The starting design is a 74-residue helical minibinder set against formylmethanofuran dehydrogenase subunit D from Methanosarcinales, or possibly one domain of it. All structures here are generated by a model, and every effect on binding is a prediction from scoring them, not a measurement.

Target sequence: MALDVSKFIKAPEYDIKIITRRDVFQASACEEDRFSDECMELSTLIVLDAAEMKRMGIQDGINVRLTSKWGSVVVRARVSPREEQKGLGFMVNGLWVNALVPDETPDGIPAFKDIEAKITISKDKITGIQELLLL

Starting design: SKLRRLLRIMADLFPDDDYDEIESMASIGNARDLKKAMEKYFKKRQKKMTARERKQIKKLLPQFIKQAAIIFNQ

Modelled complex:
């Protein structure tokens, strides 16, 4: 019987800045059916620069945990099709990225474009809507 | 606050929300009135949704109501 040593090794954490942006494919899919697999999948991605993913040891398509001062979610990491600035991650607006921002709306319309977060590899499932309600 | 977080999640389920409506619900002080407001909010917004979407929304509404009750019982 071999011990599962992965429980004794803490995965490295890296600093990232999360930029929210629009994605026409996600917007189209979610307009058609907000709960479709396509809408849900596109809403639960963080897109990263290929070189940054190599530096962080993050393979394309694995789950990562994003943690800010305000919350934590598990999403899937995907490689950007183009070179991106070092230290950035890109997510669409929606339920998952909004779990990482404060609840205050000082004039009713907060748009947080730059979110300071930590990223680490996670074995947990992508955070579901019901899990968001519990936090 | 937990109430504002709950309402933010609710608003994010639907596109193009009226944040004045959300802020109005944030000043509701009891679970019963909040439940009625959330039911009205869901009903108003699902008119433009597909039958599949409405089915999923119907599953989520009780969970929002449960969280509202927990918030006011704390």
């Amino acid at each position: 019987m071999a011990l599962d040593v992965s429980k004794f090794i803490k995965a490295p954490e890296y600093d990232i800045k999360i930029i929210t942006r629009r994605d026409v494919f996600q917007a189209s899919a979610c307009e058609e059916d907000r709960f479709s697999d396509e809408c849900m999948e596109l809403s639960t991605l963080i897109v990263l620069d290929a070189a940054e993913m190599k530096r962080m040891g993050i393979q394309d398509g694995i789950n990562v945990r994003l943690t800010s001062k305000w919350g934590s979610v598990v999403v899937r990491a995907r490689v950007s099709p183009r070179e991106e600035q070092k230290g950035l991650g890109f997510m669409v607006n929606g339920l998952w990225v909004n779990a990482l921002v404060p609840d205050e709306t000082p004039d009713g319309i907060p748009a947080f474009k730059d979110i300071e977060a930590k990223i680490t590899i996670s074995k947990d499932k992508i955070t579901g809507i019901q899990e968001l309600l519990l936090l | 606050s937990k109430l504002r977080r709950l309402l933010r999640i609710m608003a994010d389920l639907f596109p193009d929300d009226d944040y004045d409506e959300i802020e109005s619900m944030a000043s509701i002080g009891n679970a019963r009135d909040l439940k009625k407001a959330m039911e009205k909010y869901f009903k108003k917004r699902q008119k433009k949704m597909t039958a599949r979407e409405r089915k999923q929304i119907k599953k989520l509404l009780p969970q929002f109501i449960k969280q509202a009750a927990i918030i006011f019982n704390q």

The binder meets the target mainly through helices 1 and 4. On helix 1, Arg5 forms a salt bridge with target Asp103 and hydrogen-bonds to the backbone of target Trp70 and Leu135. Binder Ile9 rests on the target's Leu95, Leu132 and Leu133, Asp12 hydrogen-bonds to its Asn98, and Leu13 touches its Phe35. On helix 4, Glu53, Gln56, Ile57 and Leu60 gather around that same phenylalanine, while Arg52 pairs with target Asp33 and Phe64 lies against target Leu133.

The first step, S1K/R5Y/L13V, is predicted to weaken binding greatly, and the variant cannot be placed reliably on the target. Tyrosine lacks the charge that paired binder Arg5 with target Asp103, and valine is shorter than the leucine that reached target Phe35. Ser1 bonded to Asp103 through its backbone, which lysine could in principle also do. The effects of these edits cannot be separated.

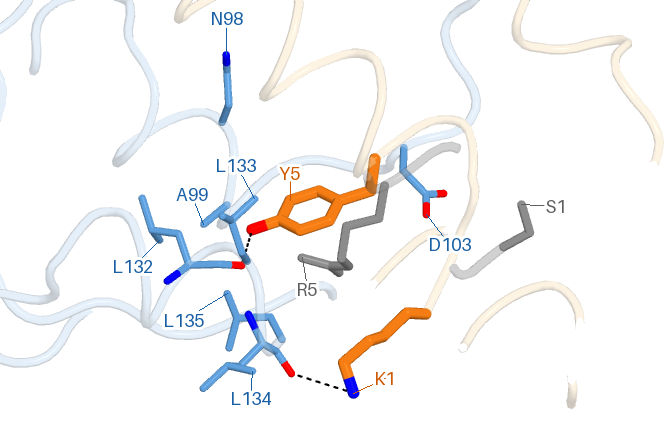
R5Y and S1K near target Asp103 and Leu135, with old side chains in gray, new ones in orange and target residues in blue. The close-ups each come from a single predicted structure, whose polar contacts are dashed; the text goes by what most predictions agree on, which may be fewer bonds.

F64I, on helix 4, scores below the starting design. Isoleucine still touches target Leu133, but it may cover that leucine less well than the broad phenyl ring. Elsewhere, binder Pro15 loses contact with target Arg34, and new hydrogen bonds from binder Asp12 and Arg52 to the target's 34–35 loop do not compensate.

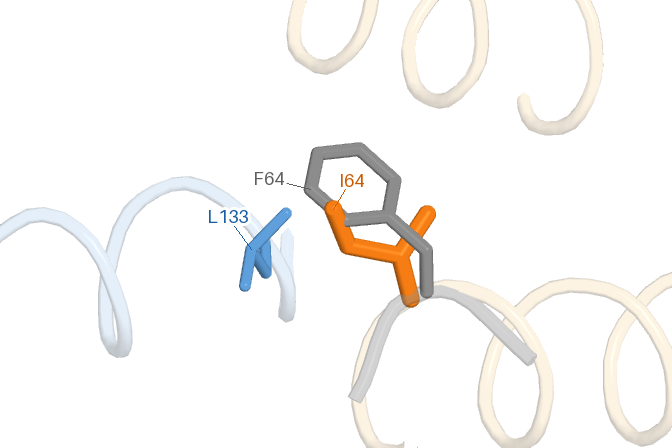
F64I beside target Leu133.

One turn farther along the helix, Q67I is predicted to weaken binding. The glutamine only grazes target Leu133 and Leu134, whereas isoleucine settles against Leu133. An added nonpolar contact would ordinarily look favorable, so the contacts do not explain this result.

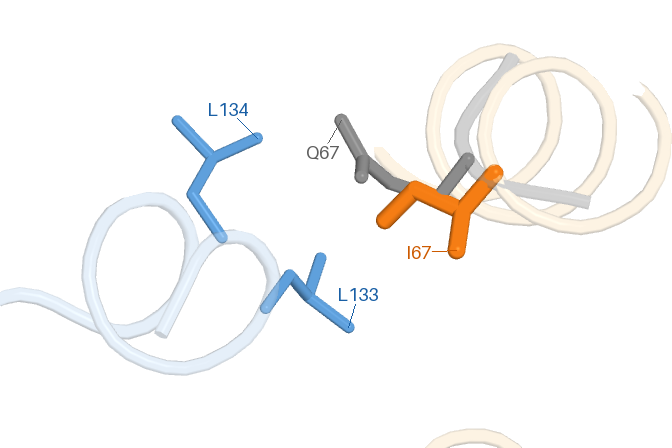
Q67I next to target Leu133 and Leu134.

With L13Y, the design scores far below the start and has no dependable binding mode. Binder Leu13, at the end of helix 1, lies against target Phe35 and makes a backbone hydrogen bond to target Arg34. Because this edit is made alone, it suggests that the site has little room for a larger, rigid ring with a polar tip.

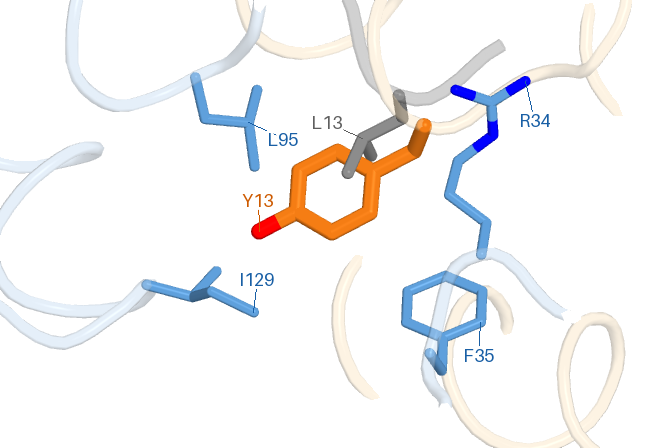
L13Y among target Arg34, Phe35, Leu95 and Ile129.

I9V leaves predicted binding about the same. The shorter side chain keeps target Leu95 and Leu133 but no longer reaches Leu132, while binder Asp12 picks up target Gly94 and binder Arg52 picks up target Phe35. Valine preserves isoleucine's branched, nonpolar character, which appears sufficient here. With no gain, Ile9 stays.

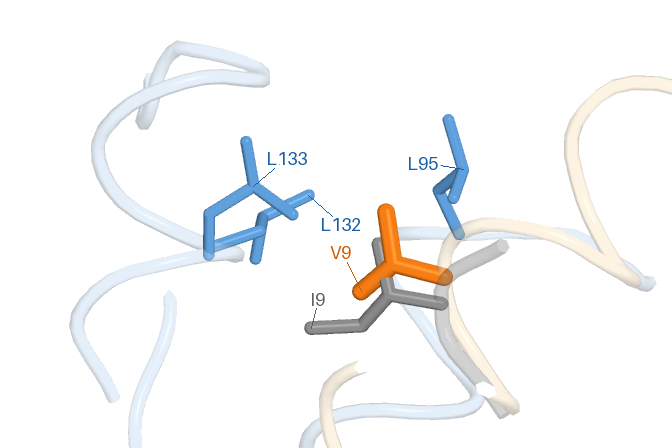
I9V facing target Leu95, Leu132 and Leu133.

The next step, E53R/Q63N/Q67W, scores far below the starting design, and the model finds no convincing placement for it. Binder Glu53 sits close to the like charge of target Asp33, so arginine might seem a better partner. However, the glutamate also touches target Phe35 and hydrogen-bonds to the backbone of target Arg34, a fit that arginine may not reproduce. The step also shortens Gln63, which contacts target Gln130, and adds a bulky ring at 67, so the cause remains open.

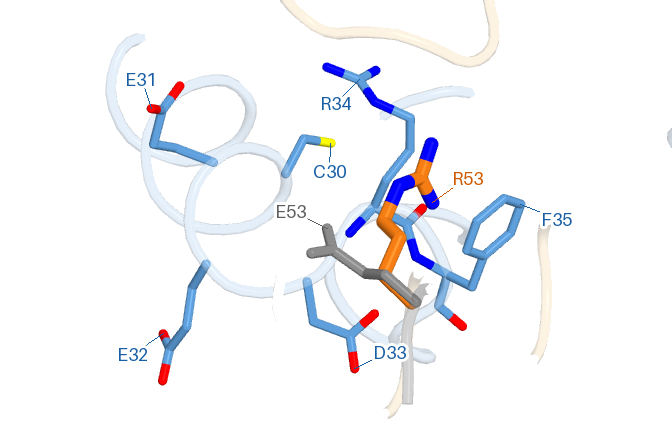
E53R near target Asp33, Arg34 and Phe35, with the variant laid onto the earlier design's pose.

K36R is predicted to strengthen binding and is carried forward into the best design so far. The position is on helix 3, where neither lysine nor arginine makes a lasting contact with the target. The one interface change is that binder Arg52 now leans on target Phe35. That also happens with I9V, without benefit, so the contacts give no clear reason for the gain.

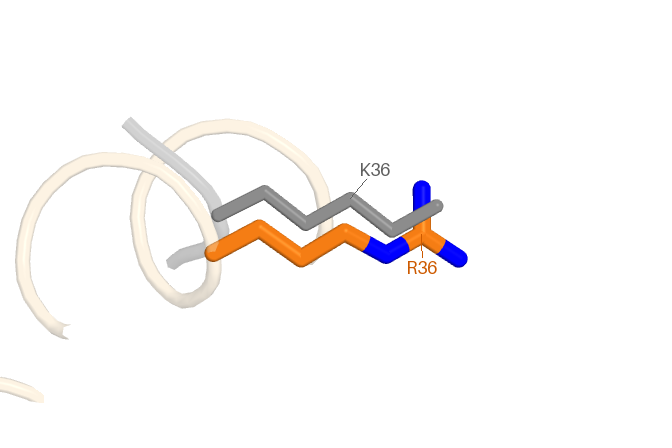
K36R, with no target residue close enough to be drawn.

R4G/D12T/L13Y is predicted to weaken binding severely relative to the K36R design, leaving the complex poorly defined. Glycine removes the salt bridge between binder Arg4 and target Glu104 and tends to destabilize helices. Threonine replaces the aspartate that bonded to target Asn98. Since L13Y has a similar effect by itself, the result says little about the other two edits.

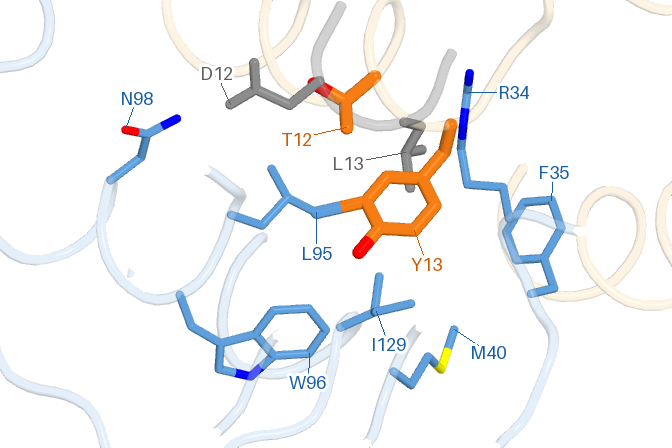
L13Y and D12T near target Arg34, Phe35, Leu95 and Asn98.

For R5K/Q56R/L60M, the score falls far below the best design so far, and no trustworthy pose emerges. Lysine keeps the positive charge facing target Asp103, though with less reach than arginine. Binder Gln56 and Leu60 both touch target Phe35, and Leu60 also meets target Ile129. Longer, more flexible side chains might disturb that fit, but no edit is isolated here.

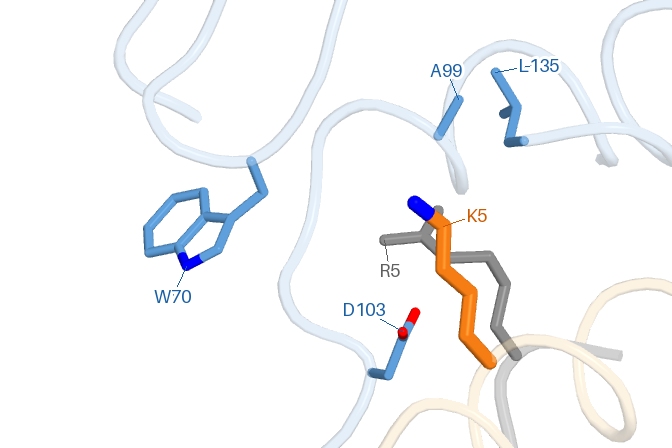
R5K near target Trp70, Asp103 and Leu135.

D12E, made alone on helix 1, is predicted to weaken binding. Glutamate keeps the charge and the contact with target Leu95 but loses the hydrogen bond to target Asn98, and binder Arg5 comes away from target Leu135. In this setting, the extra methylene may leave the carboxylate poorly placed.

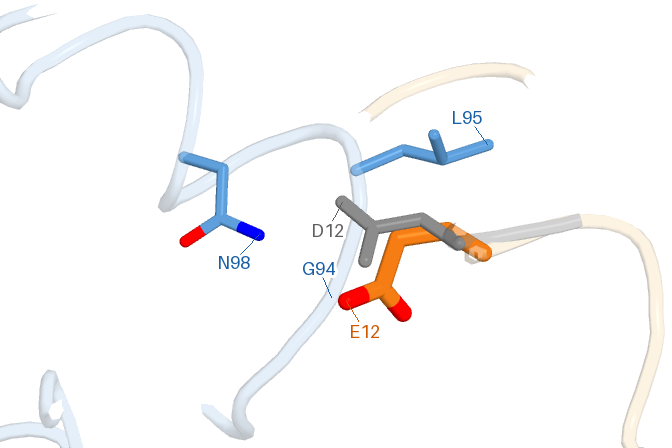
D12E beside target Gly94, Leu95 and Asn98.

The combination I9A/D12E/L13I scores far below the best design so far, with the binder's position left uncertain. Alanine removes most of the side chain that covered the target's leucine patch, and isoleucine changes the shape presented to target Phe35. Either could add to the cost just seen for D12E.

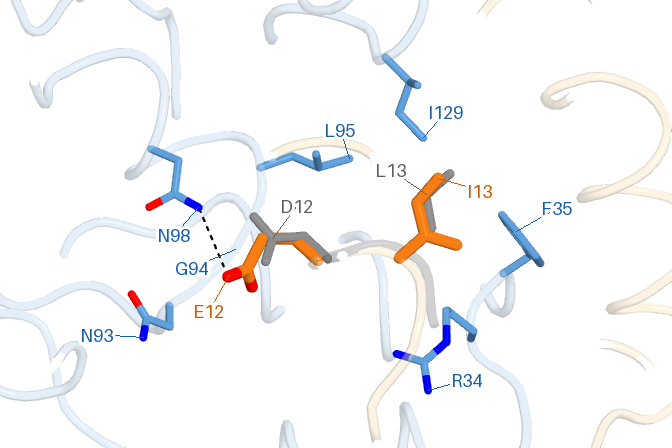
D12E and L13I near target Arg34, Phe35, Leu95 and Asn98.

R5K/D12E/Y19L is predicted to strengthen binding, and all three edits join K36R in the best design so far. Binder Lys5 still lies against target Asp103 and Leu135, although the salt bridge is gone. This time Glu12 both touches target Leu95 and hydrogen-bonds to target Asn98. Position 19, on helix 2, stays clear of the target before and after.

Other contacts along helix 1 shift as well. Binder Leu6 gains target Leu135, Arg8 leaves target Asp103, and Leu13 exchanges its Phe35 contact and backbone hydrogen bond for side-on contact with target Arg34. A small repositioning of the helix may be what lets the longer acid bond to Asn98. No single edit can take the credit, but the effect of D12E evidently depends on the rest of the binder.

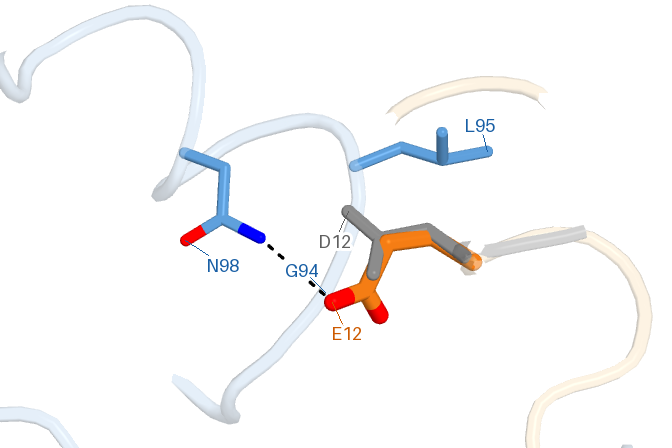
D12E with target Gly94, Leu95 and Asn98.

From this design, E12Q is predicted to weaken binding sharply. Glutamine retains the Leu95 contact and the hydrogen bond to target Asn98, so that bond alone is not enough. Binder Leu13 returns to its earlier contacts and Ile9 regains target Leu132, while Leu6 loses target Leu135 and Phe14 loses target Arg34. The two side chains are nearly the same size, which suggests that the negative charge helps hold the favored arrangement.

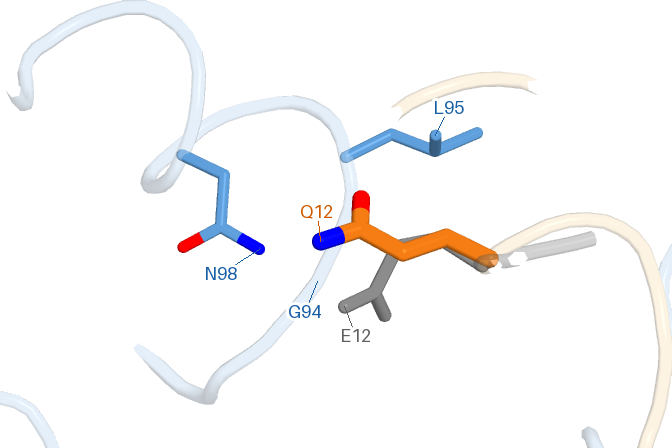
E12Q alongside target Gly94, Leu95 and Asn98.

R8H/L13D/R52N scores far below the best design so far and yields no credible docked structure. Histidine shortens the binder side chain that rests on target Asn98, and aspartate puts a charge in place of the leucine beside target Arg34. Asparagine cannot keep the salt bridge from binder Arg52 to target Asp33 and is less able to reach Phe35 and Ser36. Any of these changes could contribute.

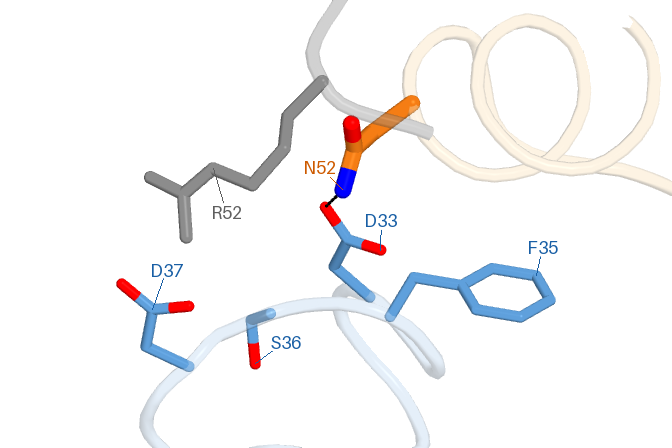
R52N near target Asp33, Phe35, Ser36 and Asp37.

Back on helix 4, Q63M is predicted to weaken binding. Methionine keeps the glutamine's contact with target Leu133 and adds one with Gln130, while binder Phe14 loses target Arg34. As at position 67, a nonpolar replacement touches more of the target yet scores lower, and the local contacts do not say why.

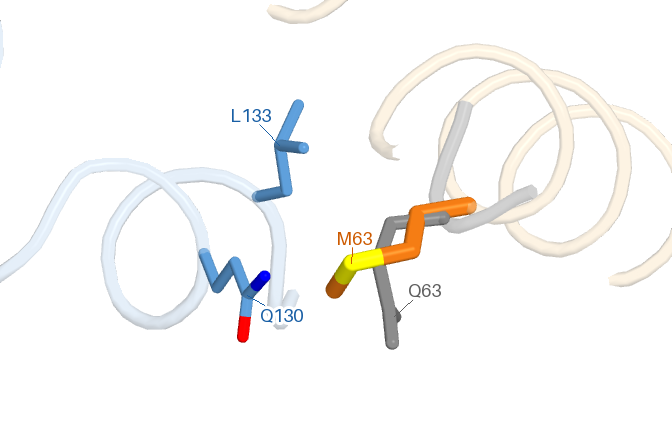
Q63M near target Gln130 and Leu133.

Q56N/I57M/Q63M scores far below the best design so far. Binder Asn56 still touches target Phe35 and Met63 behaves as before, but Met57 loses the hold that isoleucine had on Phe35. Binder Leu13 moves onto target Phe35 and Leu95, Ser1 gains a backbone hydrogen bond to target Glu104, and the Leu6, Leu13 and Phe14 contacts with target Leu135 and Arg34 disappear. The drop exceeds that of Q63M alone, implicating position 56, 57 or both.

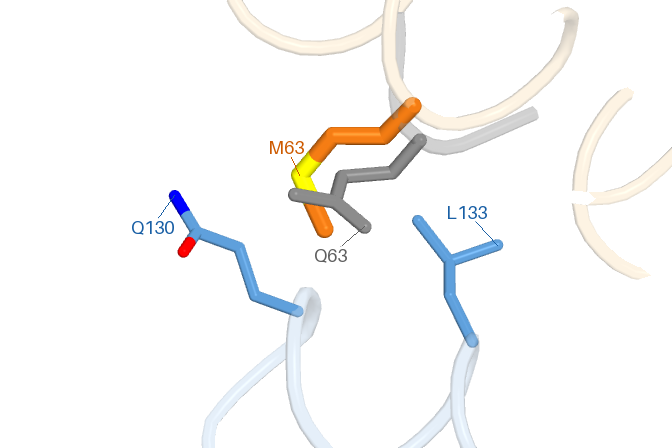
The Q63M edit of the combined variant, beside target Gln130 and Leu133.

The best design overall carries R5K/D12E/Y19L/K36R. It scores far above the start, and its interface is modelled with confidence.

Final design: SKLRKLLRIMAELFPDDDLDEIESMASIGNARDLKRAMEKYFKKRQKKMTARERKQIKKLLPQFIKQAAIIFNQ

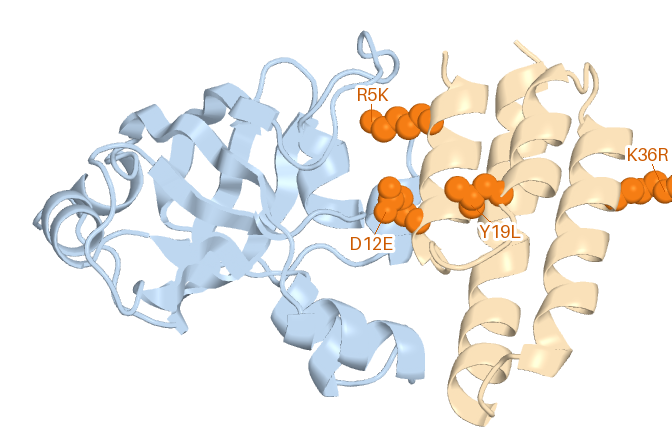
The whole final complex, with the target in pale blue, the binder in pale orange and the side chains that differ from the start as orange spheres.

For this target, the predictions favor two helices that cover Phe35 and the leucines at 95, 133 and 135, with polar contacts at the edges. On binder helix 1, they favor a branched nonpolar residue at 9, either isoleucine or valine, and leucine at 13. Position 12 is best served by an acid that can bond to target Asn98, with glutamate favored only in the design that also has Lys5 and Leu19. Both higher-scoring designs keep a basic residue at 5, near target Asp103, although a salt bridge there is not essential.

On binder helix 4, the favored arrangement pairs Arg52 with target Asp33 and surrounds target Phe35 with Glu53, Gln56, Ile57 and Leu60, though these positions are only tested in combination. Against target Leu133, phenylalanine is preferred at 64 and glutamine at 63 and 67. Arg36 helps from outside the interface, for reasons that remain unclear. The predictions argue against tyrosine at 13, neutralizing the acid at 12, replacing the ring at 64 with isoleucine, and trading the glutamines at 63 and 67 for nonpolar residues merely to add contact.